The target is a ricin B lectin domain-containing protein from Clavulina sp. PMI_390.

Target sequence: MASFSFDTTYSLIDGATGTVVAVYDGLLYNELPHEEDADQQWLLEDAGNGLSHIRSGGNSSLYIDAGADSQTQMPCTDQKWPWRIVKYQSDPSCLIVLTPGETRCMNLLDGNSNQGAKIVTHTVLGGHNQAWIFKATP

Starting minibinder sequence: MRRFRYKLDSGEWLLIEVDGSSVSQDKDDIDVEVTVNGDDLLLFIKEDGETIAIIYLKNGLPSDDNEDVQLLSEDDEDEDDQ

Predicted complex (target, then binder):
């Protein structure tokens, strides 16, 4: 069963494609895994009330942000956006990263396996492109 | 109507009954919400108002290798050829 620890750095691996969340120019994209790349490293921090902040390993002032609306590309900003990270029971290796209102989740747009695809929030549909493996990074 | 069981972190089994967009469960402190998308079901398992797990049932079915979510079959028990 997938789980995570606070104050631990992770690669966030898309369950559909095996590509990872990366930040470039303040926006989230998928990329091929390079675990040593700080732009693919994400620190989980306790936000209280069962919620988490997801801090950039490459820039400690920035956090994964939900963006404005569904299917808008997620930015990495100085706002400490809270996330509810829950078990994905269709694949026990994965977690789903929900907004606190649970209406949206972290989503690889169209499940695109090519590098440079957008990471967006999307309504929760339960596909593997909305499910993420949290792999601890050195 | 479909019946599922879901193994909670406590080790207890939660019985979930889904009939179209209606859902019920057998534990007072657990809420289950269902979203229907075509043939697929999405179940939100909640404790104290907080989602603790999401169960995606593609074509209304759990994954074959997921031991924590099981479809319970009973409808064929009503036929004479059992």
């Amino acid at each position: 069963m997938a789980s995570f620890s606070f104050d631990t750095t992770y690669s966030l691996i898309d369950g559909a494609t095996g590509t990872v969340v990366a930040v470039y120019d303040g926006l989230l994209y998928n990329e091929l895994p390079h675990e040593e790349d700080a732009d693919q490293q994400w620190l989980l921090e306790d936000a209280g009330n069962g919620l988490s902040h997801i801090r950039s390993g490459g820039n400690s002032s920035l956090y994964i942000d939900a963006g404005a609306d569904s299917q808008t590309q997620m930015p990495c900003t100085d706002q400490k956006w809270p996330w509810r990270i829950v078990k994905y029971q269709s694949d026990p290796s994965c977690l789903i990263v929900l907004t606190p209102g649970e209406t949206r989740c972290m989503n690889l747009l169209d499940g695109n396996s090519n590098q440079g695809a957008k990471i967006v929030t999307h309504t929760v549909l339960g596909g593997h492109n909305q499910a993420w493996i949290f792999k601890a990074t050195p | 109507m479909r019946r599922f069981r879901y193994k909670l972190d406590s080790g207890e089994w939660l019985l979930i009954e889904v009939d179209g967009s209606s859902v019920s469960q057998d534990k007072d402190d657990i809420d289950v919400e269902v979203t229907v998308n075509g043939d697929d079901l999405l179940l939100f398992i909640k404790e104290d108002g907080e989602t603790i797990a999401i169960i995606y049932l593609k074509n209304g079915l759990p994954s074959d290798d997921n031991e924590d979510v099981q479809l319970l079959s009973e409808d064929d028990e009503d036929e004479d050829d059992q």

All structures and effects on binding described here are computed predictions, not measurements.

The first candidate makes the mutations Lys46Arg and Ile52Met in the binder, and ranks about level with the start. Arginine keeps lysine's salt bridge to target Glu102, while methionine, like isoleucine, only grazes target Val86 and Lys87. The starting design remains the running best.

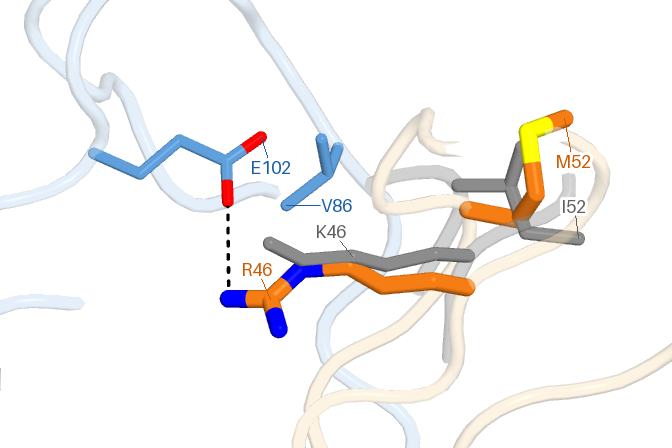
Ile52Met and Lys46Arg beside target Val86 and Glu102, with old side chains gray, new ones orange and target residues blue. These views use one predicted model apiece and draw its polar contacts as dashes; only those that persist from model to model count as bonds in the text.

With Ile54Arg and Asn66Asp, predicted binding is weaker. Binder Ile54 rests against target Val86, Ile96 and Leu98, and binder Asn66 hydrogen-bonds to the backbone of target Gln89. The candidate cannot be placed reliably, but a charge on that hydrophobic patch is a plausible cost.

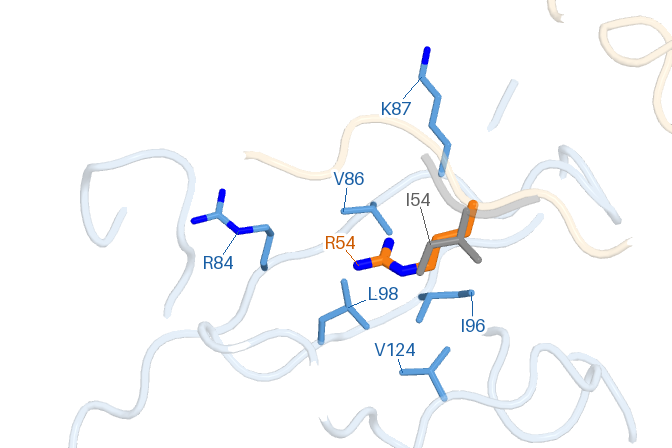
Ile54Arg, overlaid on the earlier pose, with target Arg84, Val86, Lys87, Ile96, Leu98 and Val124.

A candidate carrying Tyr6Arg, Phe44Thr and Ala53His underperforms in silico. It gives up two aromatic rings, Tyr6 against target Gln89 and Phe44 against target Val124, and enlarges a side chain that had little contact. Its position on the target is uncertain, so any replacement contacts are unknown.

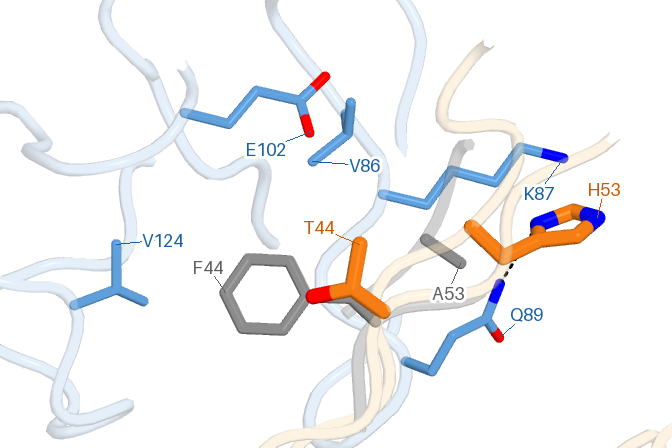
Ala53His and Phe44Thr with target Val86, Lys87, Gln89, Glu102 and Val124.

Phe44Arg with Ile55His ranks lower. The original side chains lie against target Val124 and Gln89, respectively. No dependable pose emerges for the more polar pair, and lost nonpolar packing may be the reason.

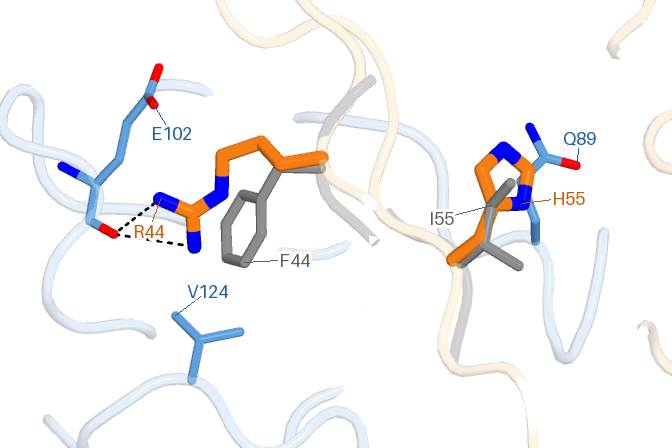
Phe44Arg and Ile55His with target Gln89, Glu102 and Val124.

Combining Arg2Lys, Ile52Glu and Ser63Pro gives stronger predicted binding. Binder position 52 goes from a glancing contact to a backbone-to-backbone hydrogen bond with target Lys87, and Pro63 settles against target Ser90, which serine only brushed. Binder Asn66 adds a hydrogen bond to target Gln89 and contact with target Pro92, while position 2 has no lasting contact either way. Better strand pairing and a stiffer loop may both contribute. This candidate becomes the running best, and all three mutations carry forward.

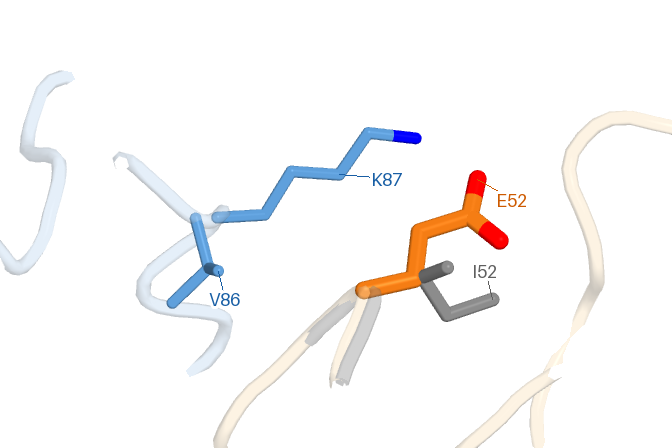
Ile52Glu with target Val86 and Lys87.

Asp9Tyr, Tyr56His and Asn66Leu together rank lower than the running best. Tyrosine cannot keep Asp9's salt bridge to target Lys87, and leucine lacks the amide that Asn66 offers target Gln89. Binder Tyr56 had touched target Ser90 and Gly126. The polar losses could explain the drop, though the new arrangement is unresolved.

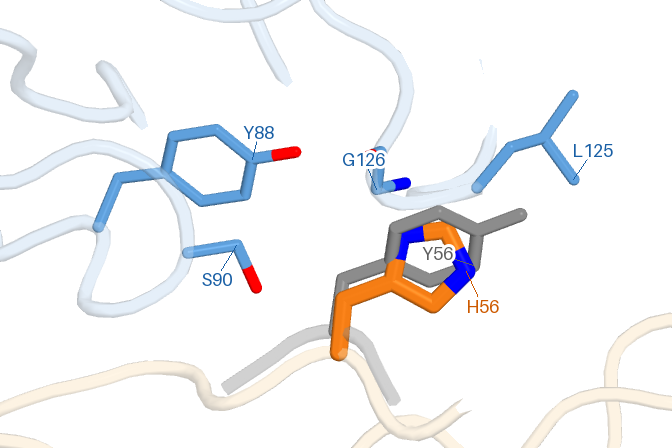
Tyr56His with target Tyr88, Ser90, Leu125 and Gly126.

The candidate with Lys27Ile and Tyr56Pro outperforms the running best in silico by a wide margin. Binder Tyr56 made a backbone hydrogen bond to target Ser90 and leaned on target Gly126; proline instead nestles against target Tyr88 and Ser90. Binder Pro63 also gains contact with target Gln89, although Thr51 loses its backbone hydrogen bond to target Glu102 and Asn66 leaves target Pro92. Proline rings often sit well against aromatic side chains, and position 27 makes no stable contact, so Pro56 is the likelier contributor, though it is not tested alone. Both mutations join the running best.

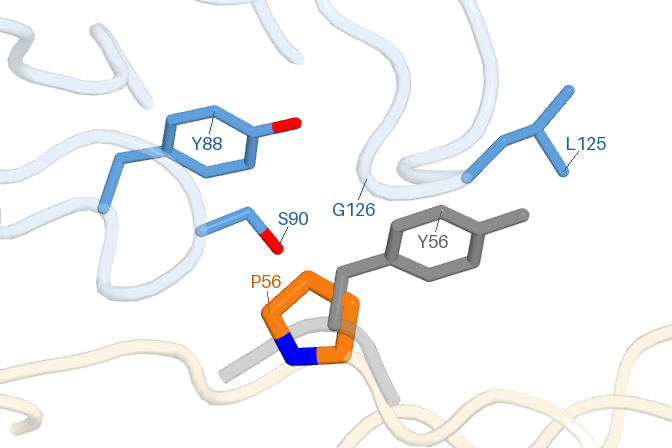
Tyr56Pro with target Tyr88, Ser90, Leu125 and Gly126.

After Asp9Trp, Phe44Leu and Ile54Met, predicted binding is far weaker. The acid that paired with target Lys87 is gone, and two hydrophobic side chains facing target Val86, Ile96, Leu98 and Val124 change shape. With no trustworthy pose, the roles of charge and fit cannot be separated.

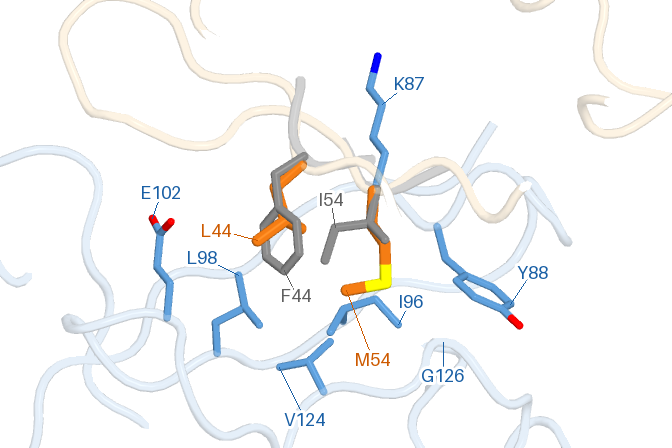
Ile54Met and Phe44Leu with target Lys87, Tyr88, Ile96, Leu98, Glu102, Val124 and Gly126.

Leu42Phe plus Ile54Leu underperforms in silico. At binder position 42, phenylalanine keeps target Leu125 but trades target Val124 for Gly126. Leu54 preserves the backbone pairing with target Lys87 and Gln89 and still touches target Ile96, yet exchanges target Val86 and Leu98 for Val124. Shape appears to matter here even when hydrophobic character is conserved.

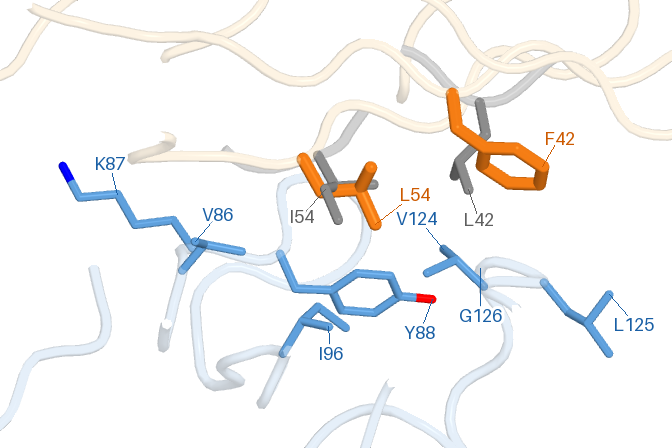
Ile54Leu and Leu42Phe with target Val86, Lys87, Tyr88, Ile96, Val124, Leu125 and Gly126.

Asp9Asn, Pro56Gln and Pro63Met yield a candidate that ranks far lower. The salt bridge to target Lys87 becomes a hydrogen bond, and the replacements for the two prolines only skim the surface where the rings had covered target Tyr88, Gln89 and Ser90. Binder Tyr6 and Asn66 each lose a hydrogen bond to target Gln89, suggesting that the prolines may also help position other contacts.

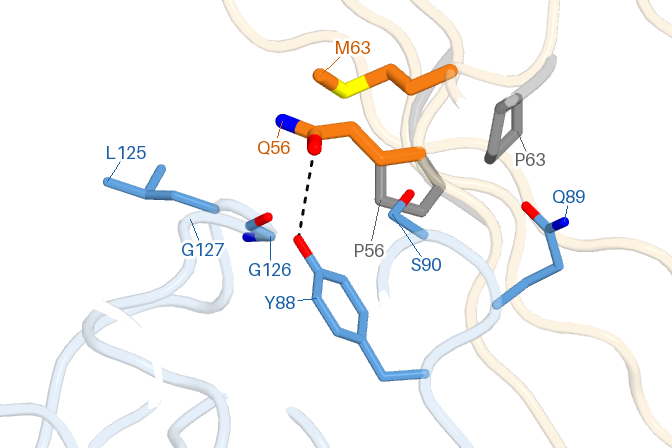
Pro56Gln and Pro63Met with target Tyr88, Gln89, Ser90, Leu125, Gly126 and Gly127.

With Leu42Ala, Glu50Ala and Pro63Glu, predicted binding is much weaker. Binder Ala42 no longer reaches target Val124, Ala50 forfeits the salt bridge and packing with target Arg84, and Glu63 keeps neither of proline's contacts. Hydrogen bonds from binder Tyr6 and Asn66 to target Gln89 are lost again, and new packing elsewhere apparently does not compensate.

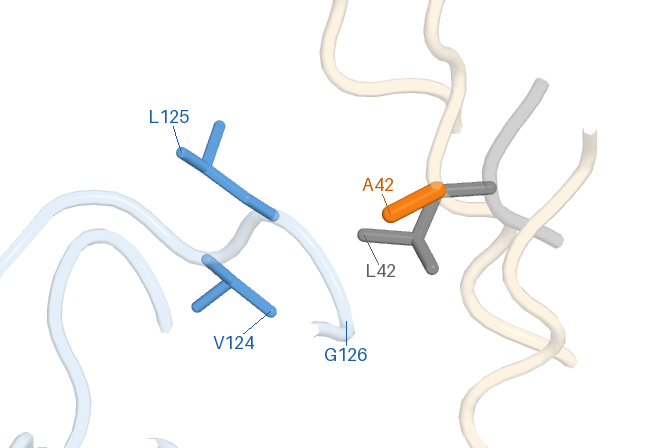
Leu42Ala with target Val124, Leu125 and Gly126.

The combination of Leu42Met, Ala53Thr and Ile55Leu underperforms heavily in silico. Binder Met42 shifts from target Val124 and Leu125 to Leu125 and Gly126. However, Thr53 adds hydrogen bonds to target Gln89 and the backbone of target Lys87, and Leu55 still rests on target Gln89. The contacts do not explain so large a drop.

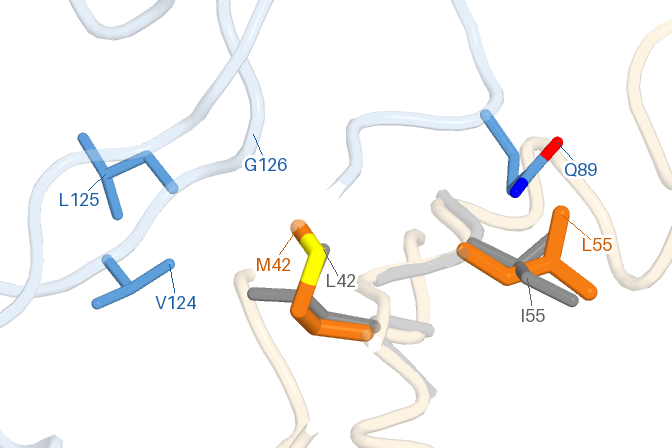
Leu42Met and Ile55Leu with target Gln89, Val124, Leu125 and Gly126.

Tyr6Pro, Ile54Glu and Asp68Glu rank far below the running best. The complex is too uncertain to read, but proline removes the side chain that engaged target Gln89 and may distort the binder's first strand. Glutamate at position 54, like arginine earlier, would bring charge to the target's hydrophobic patch. Binder Asp68 had only marginal contact with target Met1.

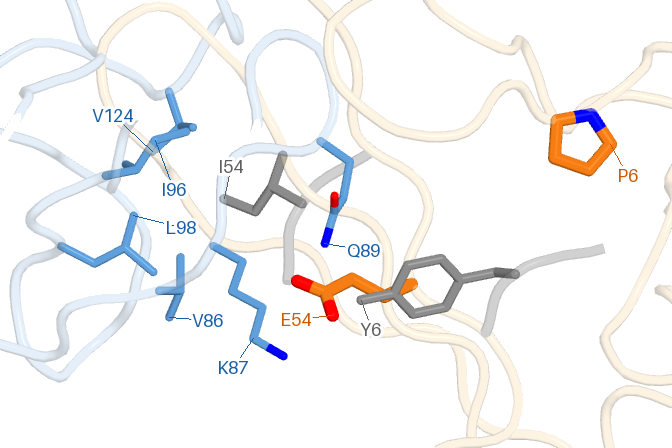
Ile54Glu and Tyr6Pro, overlaid on the earlier pose, with target Val86, Lys87, Gln89, Ile96, Leu98 and Val124.

For Phe44Ala, Ala53Ser and Ile55Val, predicted binding is far weaker. Trimming binder Phe44 removes its contact with target Val124, and the unchanged binder Ile54 loses target Val86 and Leu98. Ser53 gains a hydrogen bond to target Gln89, which Val55 still touches. The thinner hydrophobic packing probably outweighs that polar gain.

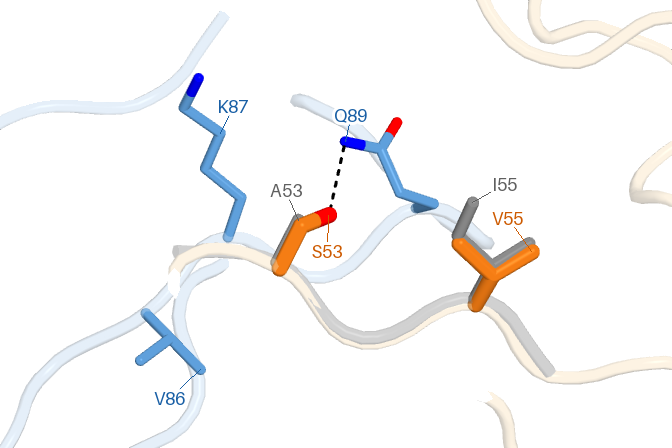
Ala53Ser and Ile55Val with target Val86, Lys87 and Gln89.

A candidate with Ile54Val and Ile55Arg ranks much lower. Valine offers less surface to target Val86, Ile96 and Leu98, and arginine puts a long, charged side chain where isoleucine met target Gln89. Either could unsettle the paired strand, but no reliable pose shows how.

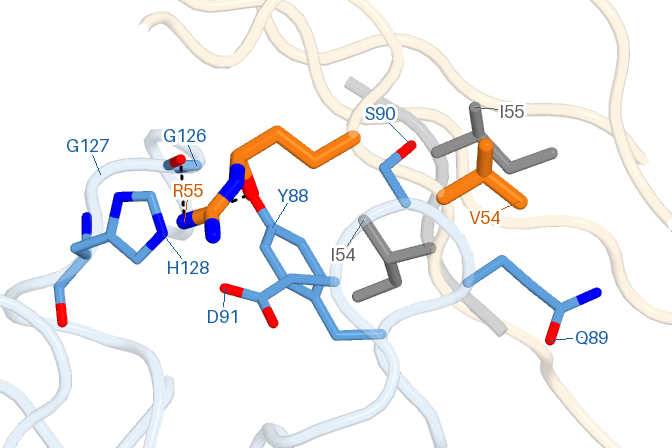
Ile54Val and Ile55Arg with target Tyr88, Gln89, Ser90, Asp91, Gly126, Gly127 and His128.

Phe44His, Glu52Asp and Asn66Ala together underperform greatly in silico. Histidine is a more polar partner for target Val124, and alanine has no side-chain group to hydrogen-bond with target Gln89. Aspartate could in principle keep Glu52's backbone bond to target Lys87, but the placement is too doubtful to tell.

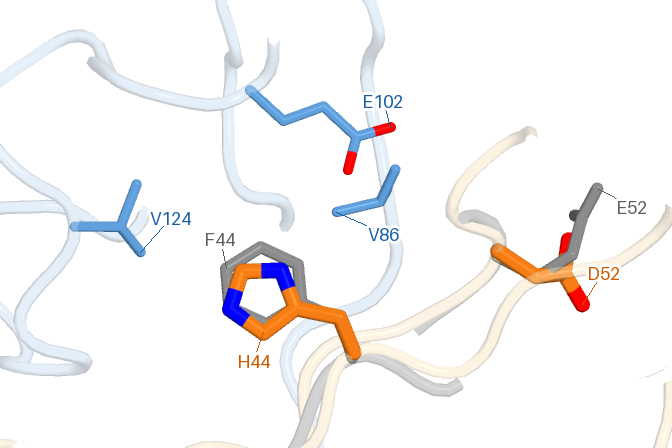
Glu52Asp and Phe44His with target Val86, Glu102 and Val124.

With Tyr6His, Asp9Phe and Lys46Arg, predicted binding is weaker. Binder His6 keeps tyrosine's hydrogen bond and packing with target Gln89, and Arg46 keeps the salt bridge to target Glu102. Phe9 lies against target Lys87 without pairing with its charge, and binder Asn66 loses a hydrogen bond to target Gln89. Those losses plausibly outweigh packing gained elsewhere.

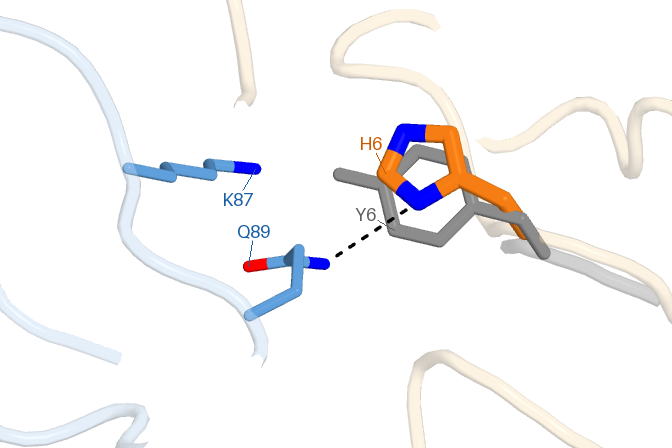
Tyr6His with target Lys87 and Gln89.

The best design overall is the seventh candidate, which carries Arg2Lys, Lys27Ile, Ile52Glu, Tyr56Pro and Ser63Pro. It ranks far higher than the start, and its interface is predicted with confidence.

Final sequence: MKRFRYKLDSGEWLLIEVDGSSVSQDIDDIDVEVTVNGDDLLLFIKEDGETEAIIPLKNGLPPDDNEDVQLLSEDDEDEDDQ

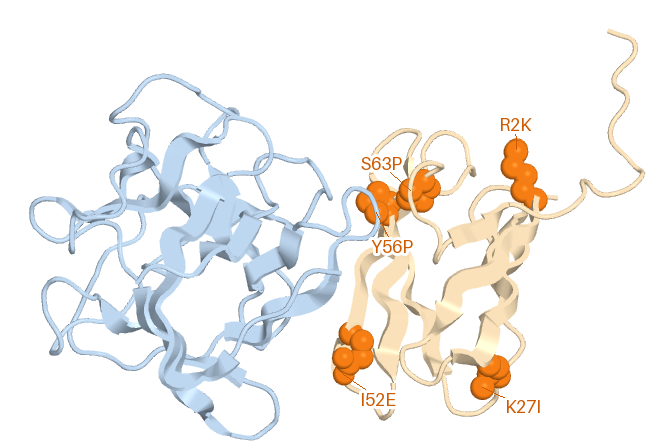
The final complex, with the target pale blue, the binder pale orange and side chains that differ from the start as orange spheres.

The predictions favor a binder strand that pairs with the backbone of target Lys87 and Gln89 through positions 52 and 54, with isoleucine at 54 covering target Val86, Ile96 and Leu98. Alongside it, they favor binder Leu42 and Phe44 on target Val124, with Leu42 and Asn37 on target Leu125. Compact prolines at binder positions 56 and 63 suit the target stretch from Tyr88 to Ser90. Within that stretch, Gln89 receives packing from binder Ile55 and hydrogen bonds from binder Tyr6 and Asn66.

Around this core, the favored charges are complementary: acids at binder positions 9 and 50 for target Lys87 and Arg84, and lysine or arginine at 46 for target Glu102, which also hydrogen-bonds with binder Thr51.

Because the mutations come in groups, each preference is an inference. With that caution, the predictions argue against charging or reshaping binder Ile54, replacing Leu42 or Phe44, removing the interface prolines, or giving up salt bridges, even in exchange for new contacts elsewhere.